An arginine near the end of a target helix sat in the middle of the site, between an exposed isoleucine and a cluster of other arginines. The target was a stress-response A/B barrel domain-containing protein, and the binder was a 65-residue minibinder. All structures and effects reported here came from a predictive model, not from measurement, and real binding may differ.

Target sequence: MIRHVVFFSARDRADYDRIHDGLSLLAQIPHHRHFELGRNLQGDMISDAPVDIVVYAEFEDEAALAAYKAHPLYEESIRRVRPLRDQRIAADFTAS

Starting binder sequence: QLLTLKEVINIGKIQLKEIKEKTGKLIADSADSVYDWLRKNYGDKIKEEVLDKAFDILLEIMKSQ

Co-folded model of the target and the binder:
């Protein structure tokens, strides 16, 4: 099982909802075993990097993750979010 | 000394070629990565509207491969 985490920051706080809506398209893509989209609670005091919105998804294997990224809605989400987001930081790791 | 759309597209095409050589394929993340690279390395020389248009063109170029 692969755990996929993506952190987004907004260029402008006014666009939080638009970024969230663009990322919500990802929930409609098949291939993930679990999908969550959330707003950062901003409780962590260790990190100095801005993180506004978090995508968390789970995939059975790398083939499922690749199929998810190949889906037309994945591209459409990028088209909607890219002009509004500042940073995108992603990590994938194997479930323990 | 702002870069033109054509110049930005040409720089982006070189970056897409390098990504394909390193990874063997291009996906939507590839165009997004080139977009971020352009912002980081040339952001002061590219109007945002030009960069946004270049992204759309680079994405279509990538899909034609």
């Amino acid at each position: 099982m692969i755990r996929h985490v993506v952190f987004f920051s907004a260029r402008d706080r006014a666009d939080y909802d638009r970024i969230h809506d663009g990322l919500s398209l990802l929930a409609q893509i098949p291939h993930h075993r679990h999908f969550e989209l959330g707003r950062n609670l901003q409780g962590d005091m260790i990190s100095d990097a801005p993180v506004d919105i978090v995508v968390y998804a789970e995939f059975e294997d790398e083939a499922a993750l690749a199929a998810y990224k190949a889906h037309p809605l994945y591209e459409e989400s990028i088209r909607r979010v890219r002009p509004l987001r500042d940073q995108r930081i992603a990590a994938d790791f194997t479930a323990s | 000394q702002l870069l033109t759309l054509k110049e930005v597209i040409n720089i982006g095409k070189i970056q897409l070629k390098e990504i394909k050589e390193k990874t063997g394929k291009l996906i939507a993340d590839s165009a997004d990565s080139v977009y971020d690279w352009l912002r980081k390395n040339y952001g002061d020389k590219i109007k945002e509207e030009v960069l946004d248009k270049a992204f759309d063109i680079l994405l279509e170029i990538m899909k034609s491969q």

That central residue was Arg82, which shared a helical face of the target with Tyr74, Glu75, Ile78 and Arg79. Lys69 lay toward one end of the site, and Arg11, Arg85 and Asp86 toward the other. The binder met this largely basic surface with its second and third helices. Each mutant was made from the best design so far, the incumbent, and compared with it.

## Mutant 1: E60D

E60D was predicted to be neutral. Glu60, in binder helix 3, formed a salt bridge with target Arg79 but lay near the like-charged Glu75. The shorter aspartate kept the bridge and avoided that close approach, with no evident net benefit. The starting design remained the incumbent.

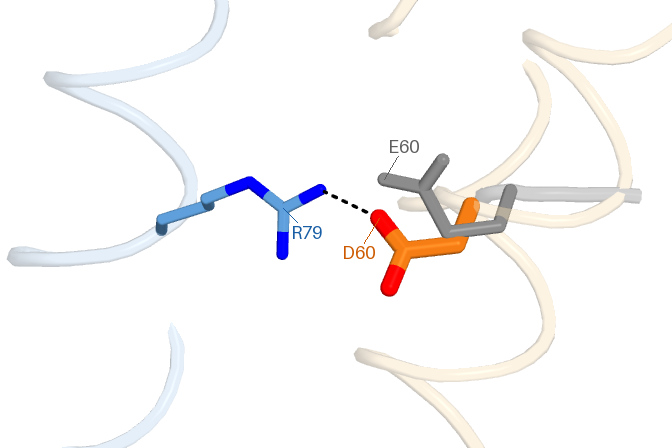
E60D beside target Arg79, with the old side chain in gray, the new one in orange and the target in blue. These views use one predicted model apiece and draw its polar contacts as dashes; the description keeps to bonds found in a majority of the models.

## Mutant 2: F55Q

F55Q was expected to reduce affinity and was not kept. The Phe55 ring, in binder helix 3, rested against target Ile78 and Arg82. The mutant could not be placed reliably on the target, but a polar amide would plausibly cover this greasy patch less well.

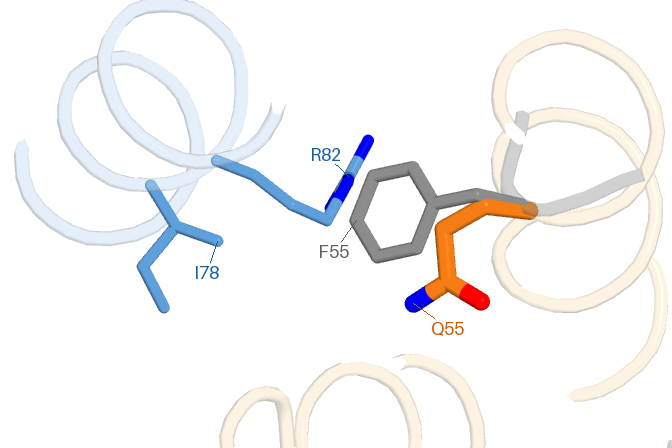
F55Q with target Ile78 and Arg82.

## Mutant 3: D32W

The prediction for D32W was strongly deleterious. Asp32, in binder helix 2, touched target Ile78 and paired with Arg85. No dependable pose emerged with tryptophan, which removed the negative charge and may have been too bulky for the space. The edit was discarded.

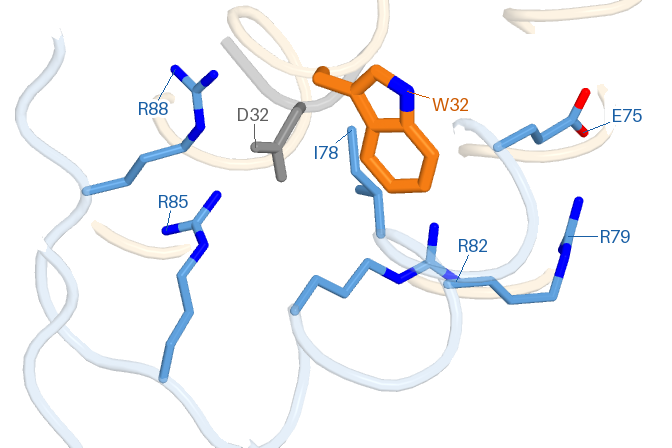
D32W with target Glu75, Ile78, Arg79, Arg82, Arg85 and Arg88.

## Mutant 4: E48R+F55Y

Together, E48R+F55Y were predicted to be harmful, and neither was retained. In binder helix 3, Glu48 had formed a salt bridge with target Arg11, and Phe55 had covered Ile78 and Arg82. The mutant's binding mode was uncertain. Arg48 might have repelled Arg11, or the tyrosine hydroxyl might have fitted poorly, but the two effects could not be separated.

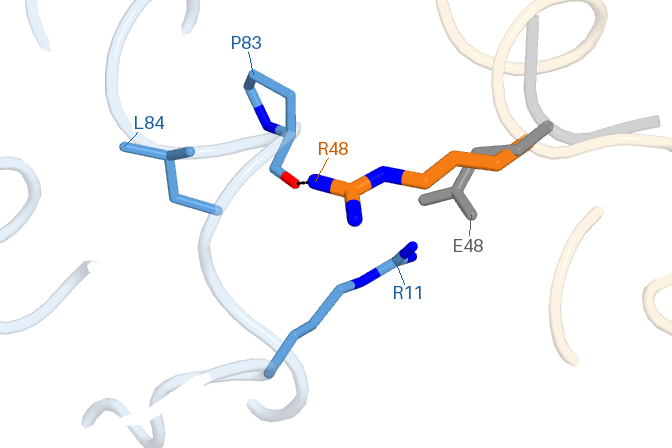
The E48R edit with target Arg11, Pro83 and Leu84.

## Mutant 5: M62R

M62R was expected to enhance affinity. Met62, near the end of binder helix 3, had no consistent contact with the target, whereas arginine formed a salt bridge with Glu75. Binder Lys63 stopped packing against that glutamate but kept its own bridge to it. The gain probably came from matching an acidic spot on an otherwise basic face, and this mutant became the incumbent.

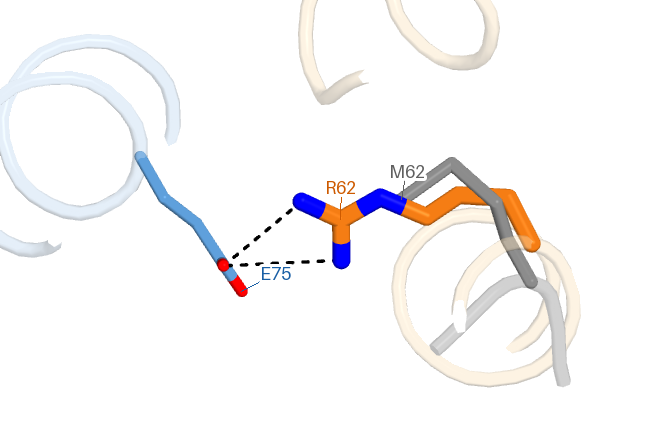
M62R with target Glu75.

## Mutant 6: L59W

L59W was predicted to be deleterious and was set aside. Leu59, in binder helix 3, lay against target Glu75 and Arg79, while tryptophan contacted Glu75 and Ile78. Binder Ala28 gained contact with Tyr74, but the salt bridges from Glu60 to target Arg79 and from Lys63 to target Glu75 disappeared. The large ring seemed to gain its packing at the expense of neighboring charge pairs.

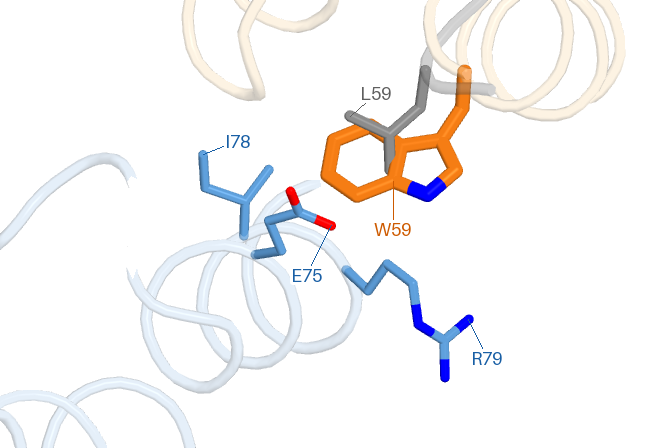
L59W with target Glu75, Ile78 and Arg79.

## Mutant 7: D29N

A reduction in affinity was expected for D29N, so the incumbent stood. Asp29, in binder helix 2, packed against target Lys69 and Tyr74, forming a salt bridge with the lysine and a hydrogen bond with the tyrosine. Asparagine preserved only the hydrogen bond. Since the two side chains are nearly the same shape, the loss pointed to the charge.

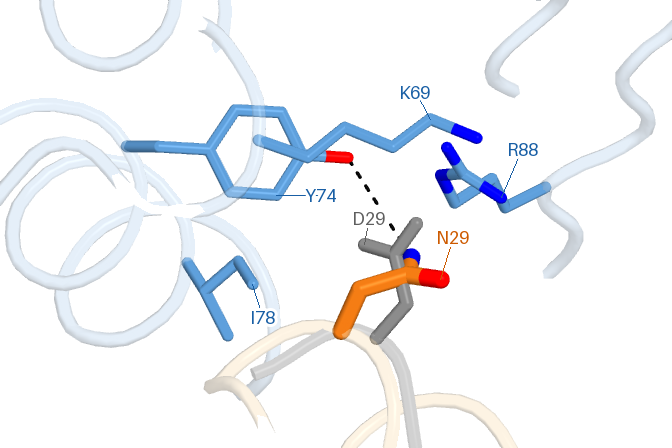
D29N with target Lys69, Tyr74, Ile78 and Arg88.

## Mutant 8: D52N

D52N was predicted to be beneficial. Asp52, in binder helix 3, had formed a salt bridge with target Arg82, whereas asparagine only grazed Pro83. Arg82 paired instead with binder Asp32 and Asp36, and binder Ala28 gained contact with Tyr74. Binder Tyr35 lost its hydrogen bond to Arg82, and binder Arg39 lost one to the Asp86 backbone while moving away from the like-charged Arg85.

Removing a competing acid may have freed Arg82 for better partners on helix 2. The edit joined M62R in the new incumbent.

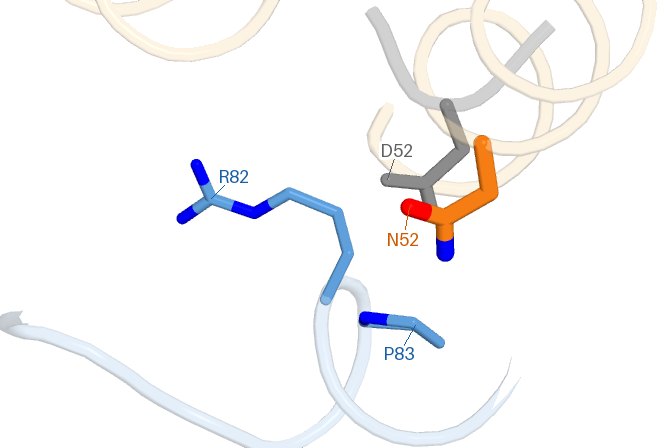
D52N with target Arg82 and Pro83.

## Mutant 9: D32W

On this background, D32W was expected to reduce affinity sharply and was dropped. Binder Asp32 now bridged both Arg82 and Arg85 of the target while still touching Ile78. Tryptophan again left the complex without a reliable pose, consistent with a need for an acid, or at least a slimmer side chain, beside these arginines.

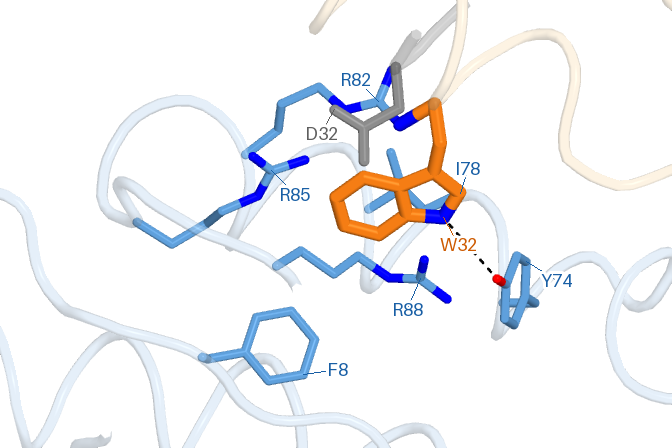
D32W with target Phe8, Tyr74, Ile78, Arg82, Arg85 and Arg88.

## Mutant 10: A28R

A28R was predicted to be very harmful and was rejected. The methyl group of Ala28, in binder helix 2, sat against target Tyr74 and Glu75. Arginine might in principle have paired with Glu75, but no trustworthy arrangement was obtained. The likeliest explanation was too little room for a long side chain, perhaps compounded by the positive charge of nearby target Lys69.

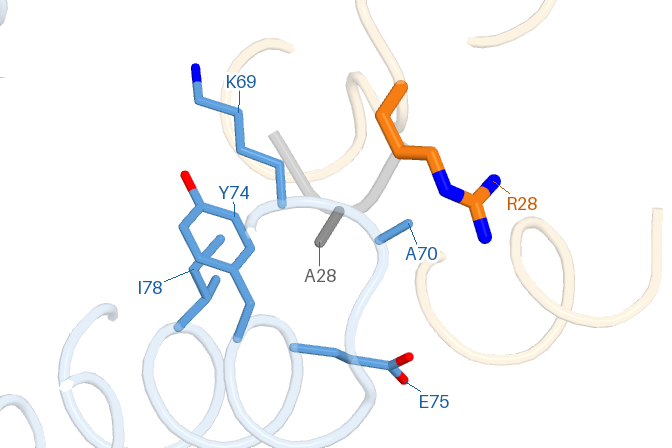
A28R laid onto the earlier design's pose, with target Lys69, Ala70, Tyr74, Glu75 and Ile78.

## Mutant 11: D36Q+L59S

The pair D36Q+L59S was predicted to be strongly deleterious. Asp36, in binder helix 2, had formed a salt bridge with target Arg82, and Leu59 had packed against Glu75 and Arg79. The edits removed a charge and a nonpolar side chain at once, and the resulting pose was unreliable. Either could have caused the decline, and neither was carried forward.

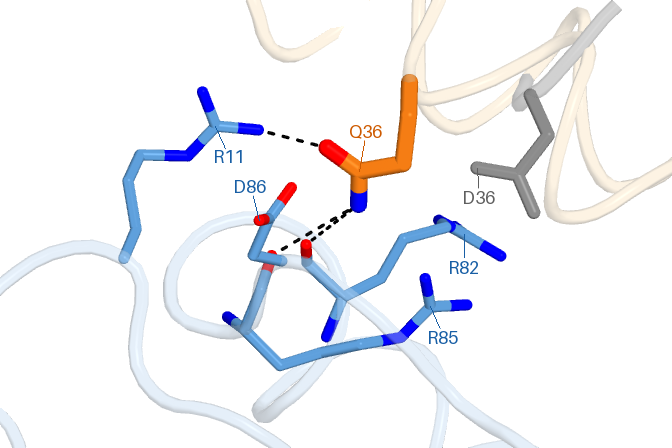
The D36Q edit with target Arg11, Arg82, Arg85 and Asp86.

## Mutant 12: F55Q

Applied to the current incumbent, F55Q was predicted to be harmful. Unlike binder Phe55, glutamine touched target Arg82 without reaching Ile78. Arg82 also lost its salt bridges to binder Asp32 and Asp36 and paired with binder Asp56 instead. This suggested that the ring both covered the isoleucine and helped position the arginine. Phenylalanine was retained.

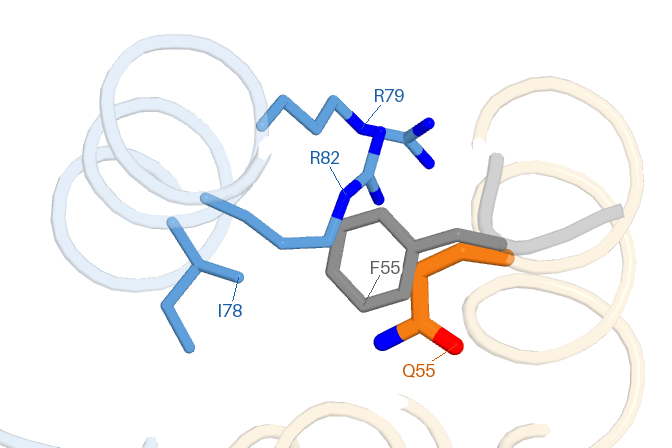
F55Q with target Ile78, Arg79 and Arg82.

## Mutant 13: A31V

A31V was expected to reduce affinity and was not adopted. Neither alanine nor valine at this position in binder helix 2 made lasting contact with the target, so the contacts did not explain the result. Branched valine suits helices less well than alanine and may have disturbed the binder's own fold.

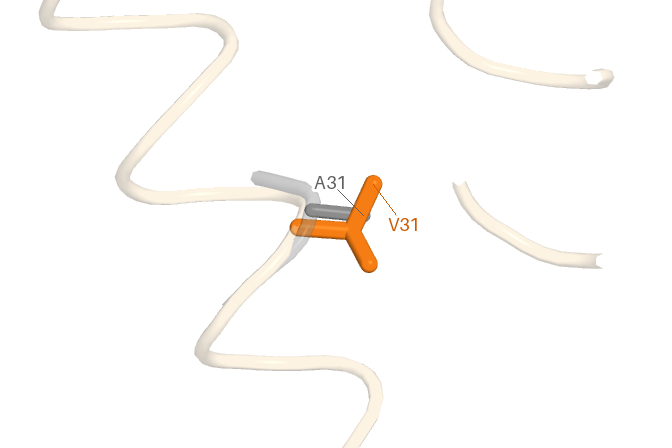
A31V, with no target residue close enough to be drawn.

## Mutant 14: D29E

For D29E, the predicted effect was severely deleterious. Glutamate kept the salt bridge of binder Asp29 to target Lys69 and packed against that lysine, but lost both the hydrogen bond and the packing with Tyr74. Binder Ala28 also left Tyr74, although binder Arg39 regained its hydrogen bond to the Asp86 backbone. Charge alone was apparently insufficient, since the longer acid no longer engaged the tyrosine. Aspartate stayed.

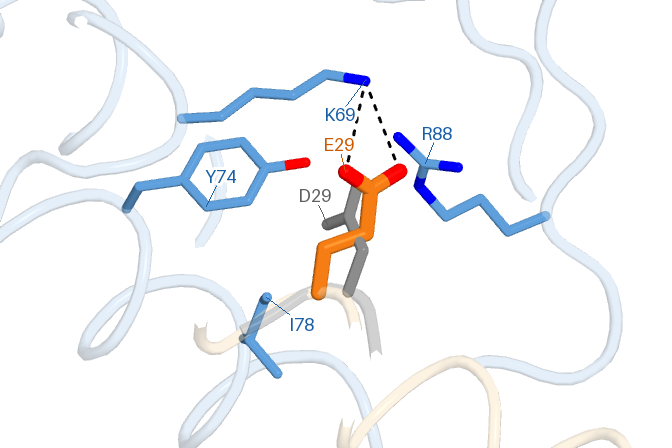
D29E with target Lys69, Tyr74, Ile78 and Arg88.

## Mutant 15: D29T

D29T was expected to reduce affinity greatly, leaving the incumbent unchanged. The model could not settle on a pose for this mutant. Threonine lacked the charge that binder Asp29 offered target Lys69, and its short, branched side chain may not have reached Tyr74. With the asparagine and glutamate results, this implied that both charge and geometry mattered.

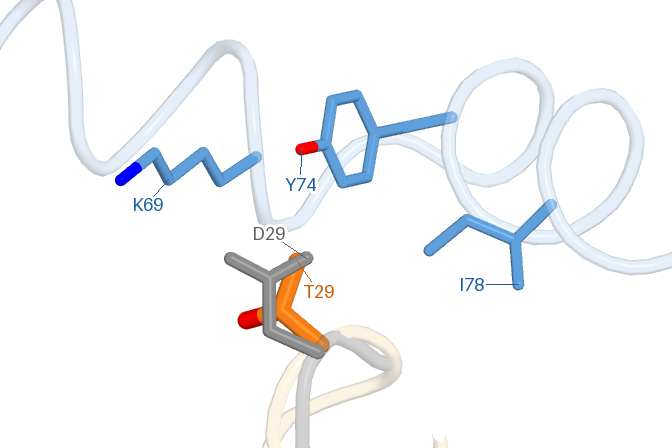
D29T with target Lys69, Tyr74 and Ile78.

## Mutant 16: R62S

R62S was predicted to be highly harmful, and arginine was kept. Serine gave up the salt bridge from binder Arg62 to target Glu75 and made no stable target contact. Renewed packing of binder Asp29 on Lys69 and binder Lys63 on Glu75 did not compensate. The lost bridge was a plausible cause, though serine's weak helix preference may have added to the cost, as the original methionine had also lacked that bridge.

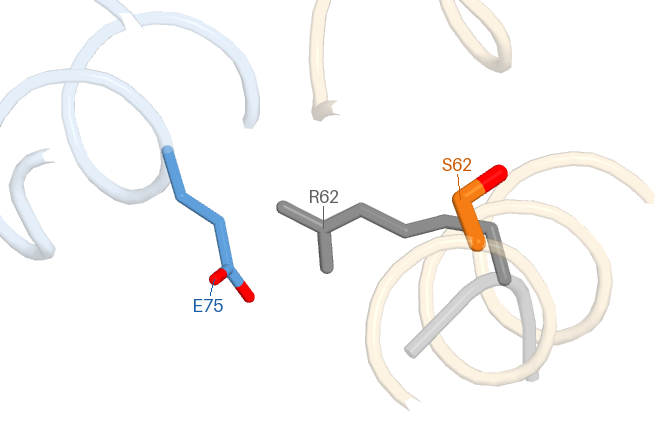
R62S with target Glu75.

## Mutant 17: D32E+E48Y

In combination, D32E+E48Y were predicted to be helpful. Binder Glu32 kept the aspartate's contact with target Ile78 and its salt bridge to Arg85, but packed against Arg82 instead of pairing with it. Binder Tyr48 replaced the glutamate's salt bridge to target Arg11 with packing and a hydrogen bond, and also hydrogen-bonded to the Pro83 backbone.

Elsewhere, binder Tyr35 switched its hydrogen bond from Arg11 to Arg82, and binder Arg39 bonded to the Asp86 backbone while approaching the like-charged Arg85. Binder Asp36 lost its bridge to Arg82, and Ala28 its contact with Tyr74. Broader packing against the arginines may have outweighed these losses, although neither edit was tested alone. Both were carried forward.

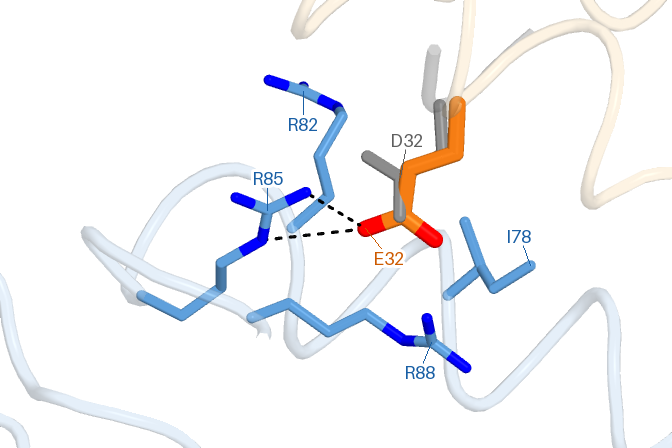
The D32E edit with target Ile78, Arg82, Arg85 and Arg88.

## Final design and requirements of the site

The best design overall carried D32E+E48Y+D52N+M62R. Its interface was modelled with confidence, and it was predicted to be a large improvement on the start. In this complex, binder Asn52 hydrogen-bonded to target Arg82, and binder Asp36 paired with Arg85.

Final binder sequence: QLLTLKEVINIGKIQLKEIKEKTGKLIADSAESVYDWLRKNYGDKIKYEVLNKAFDILLEIRKSQ

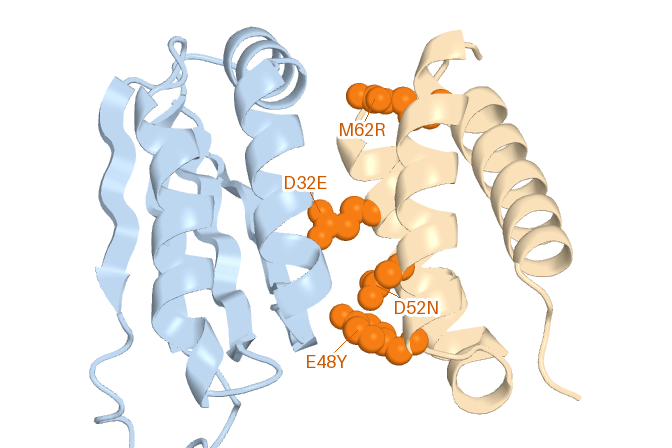
The final complex, with the target in pale blue, the binder in pale orange and side chains that differ from the start as orange spheres.

On binder helix 2, the predictions favored aspartate at position 29, where it could engage target Lys69 and Tyr74 together, and an acid at 32, facing Ile78 and Arg85. Alanine was preferred at 28 and 31. Binder Tyr35, Asp36 and Arg39 completed the contacts with target Arg82, Arg85 and Asp86, but none was tested alone.

On helix 3, they favored phenylalanine at 55 over target Ile78 and Arg82, leucine at 59 against Glu75 and Arg79, and arginine at 62 to pair with Glu75. Either acid served at 60, opposite Arg79. Neutral asparagine was preferred to aspartate at 52, while tyrosine at 48, against Arg11, was supported only in combination with Glu32.

The predictions argued against bulky side chains at 28, 32 and 59, glutamine at 55, serine at 62, and any tested change to the charge or length of Asp29. They also cautioned against giving every target arginine as many acids as possible: on this basic surface, they favored well-placed charge pairs alongside close nonpolar packing.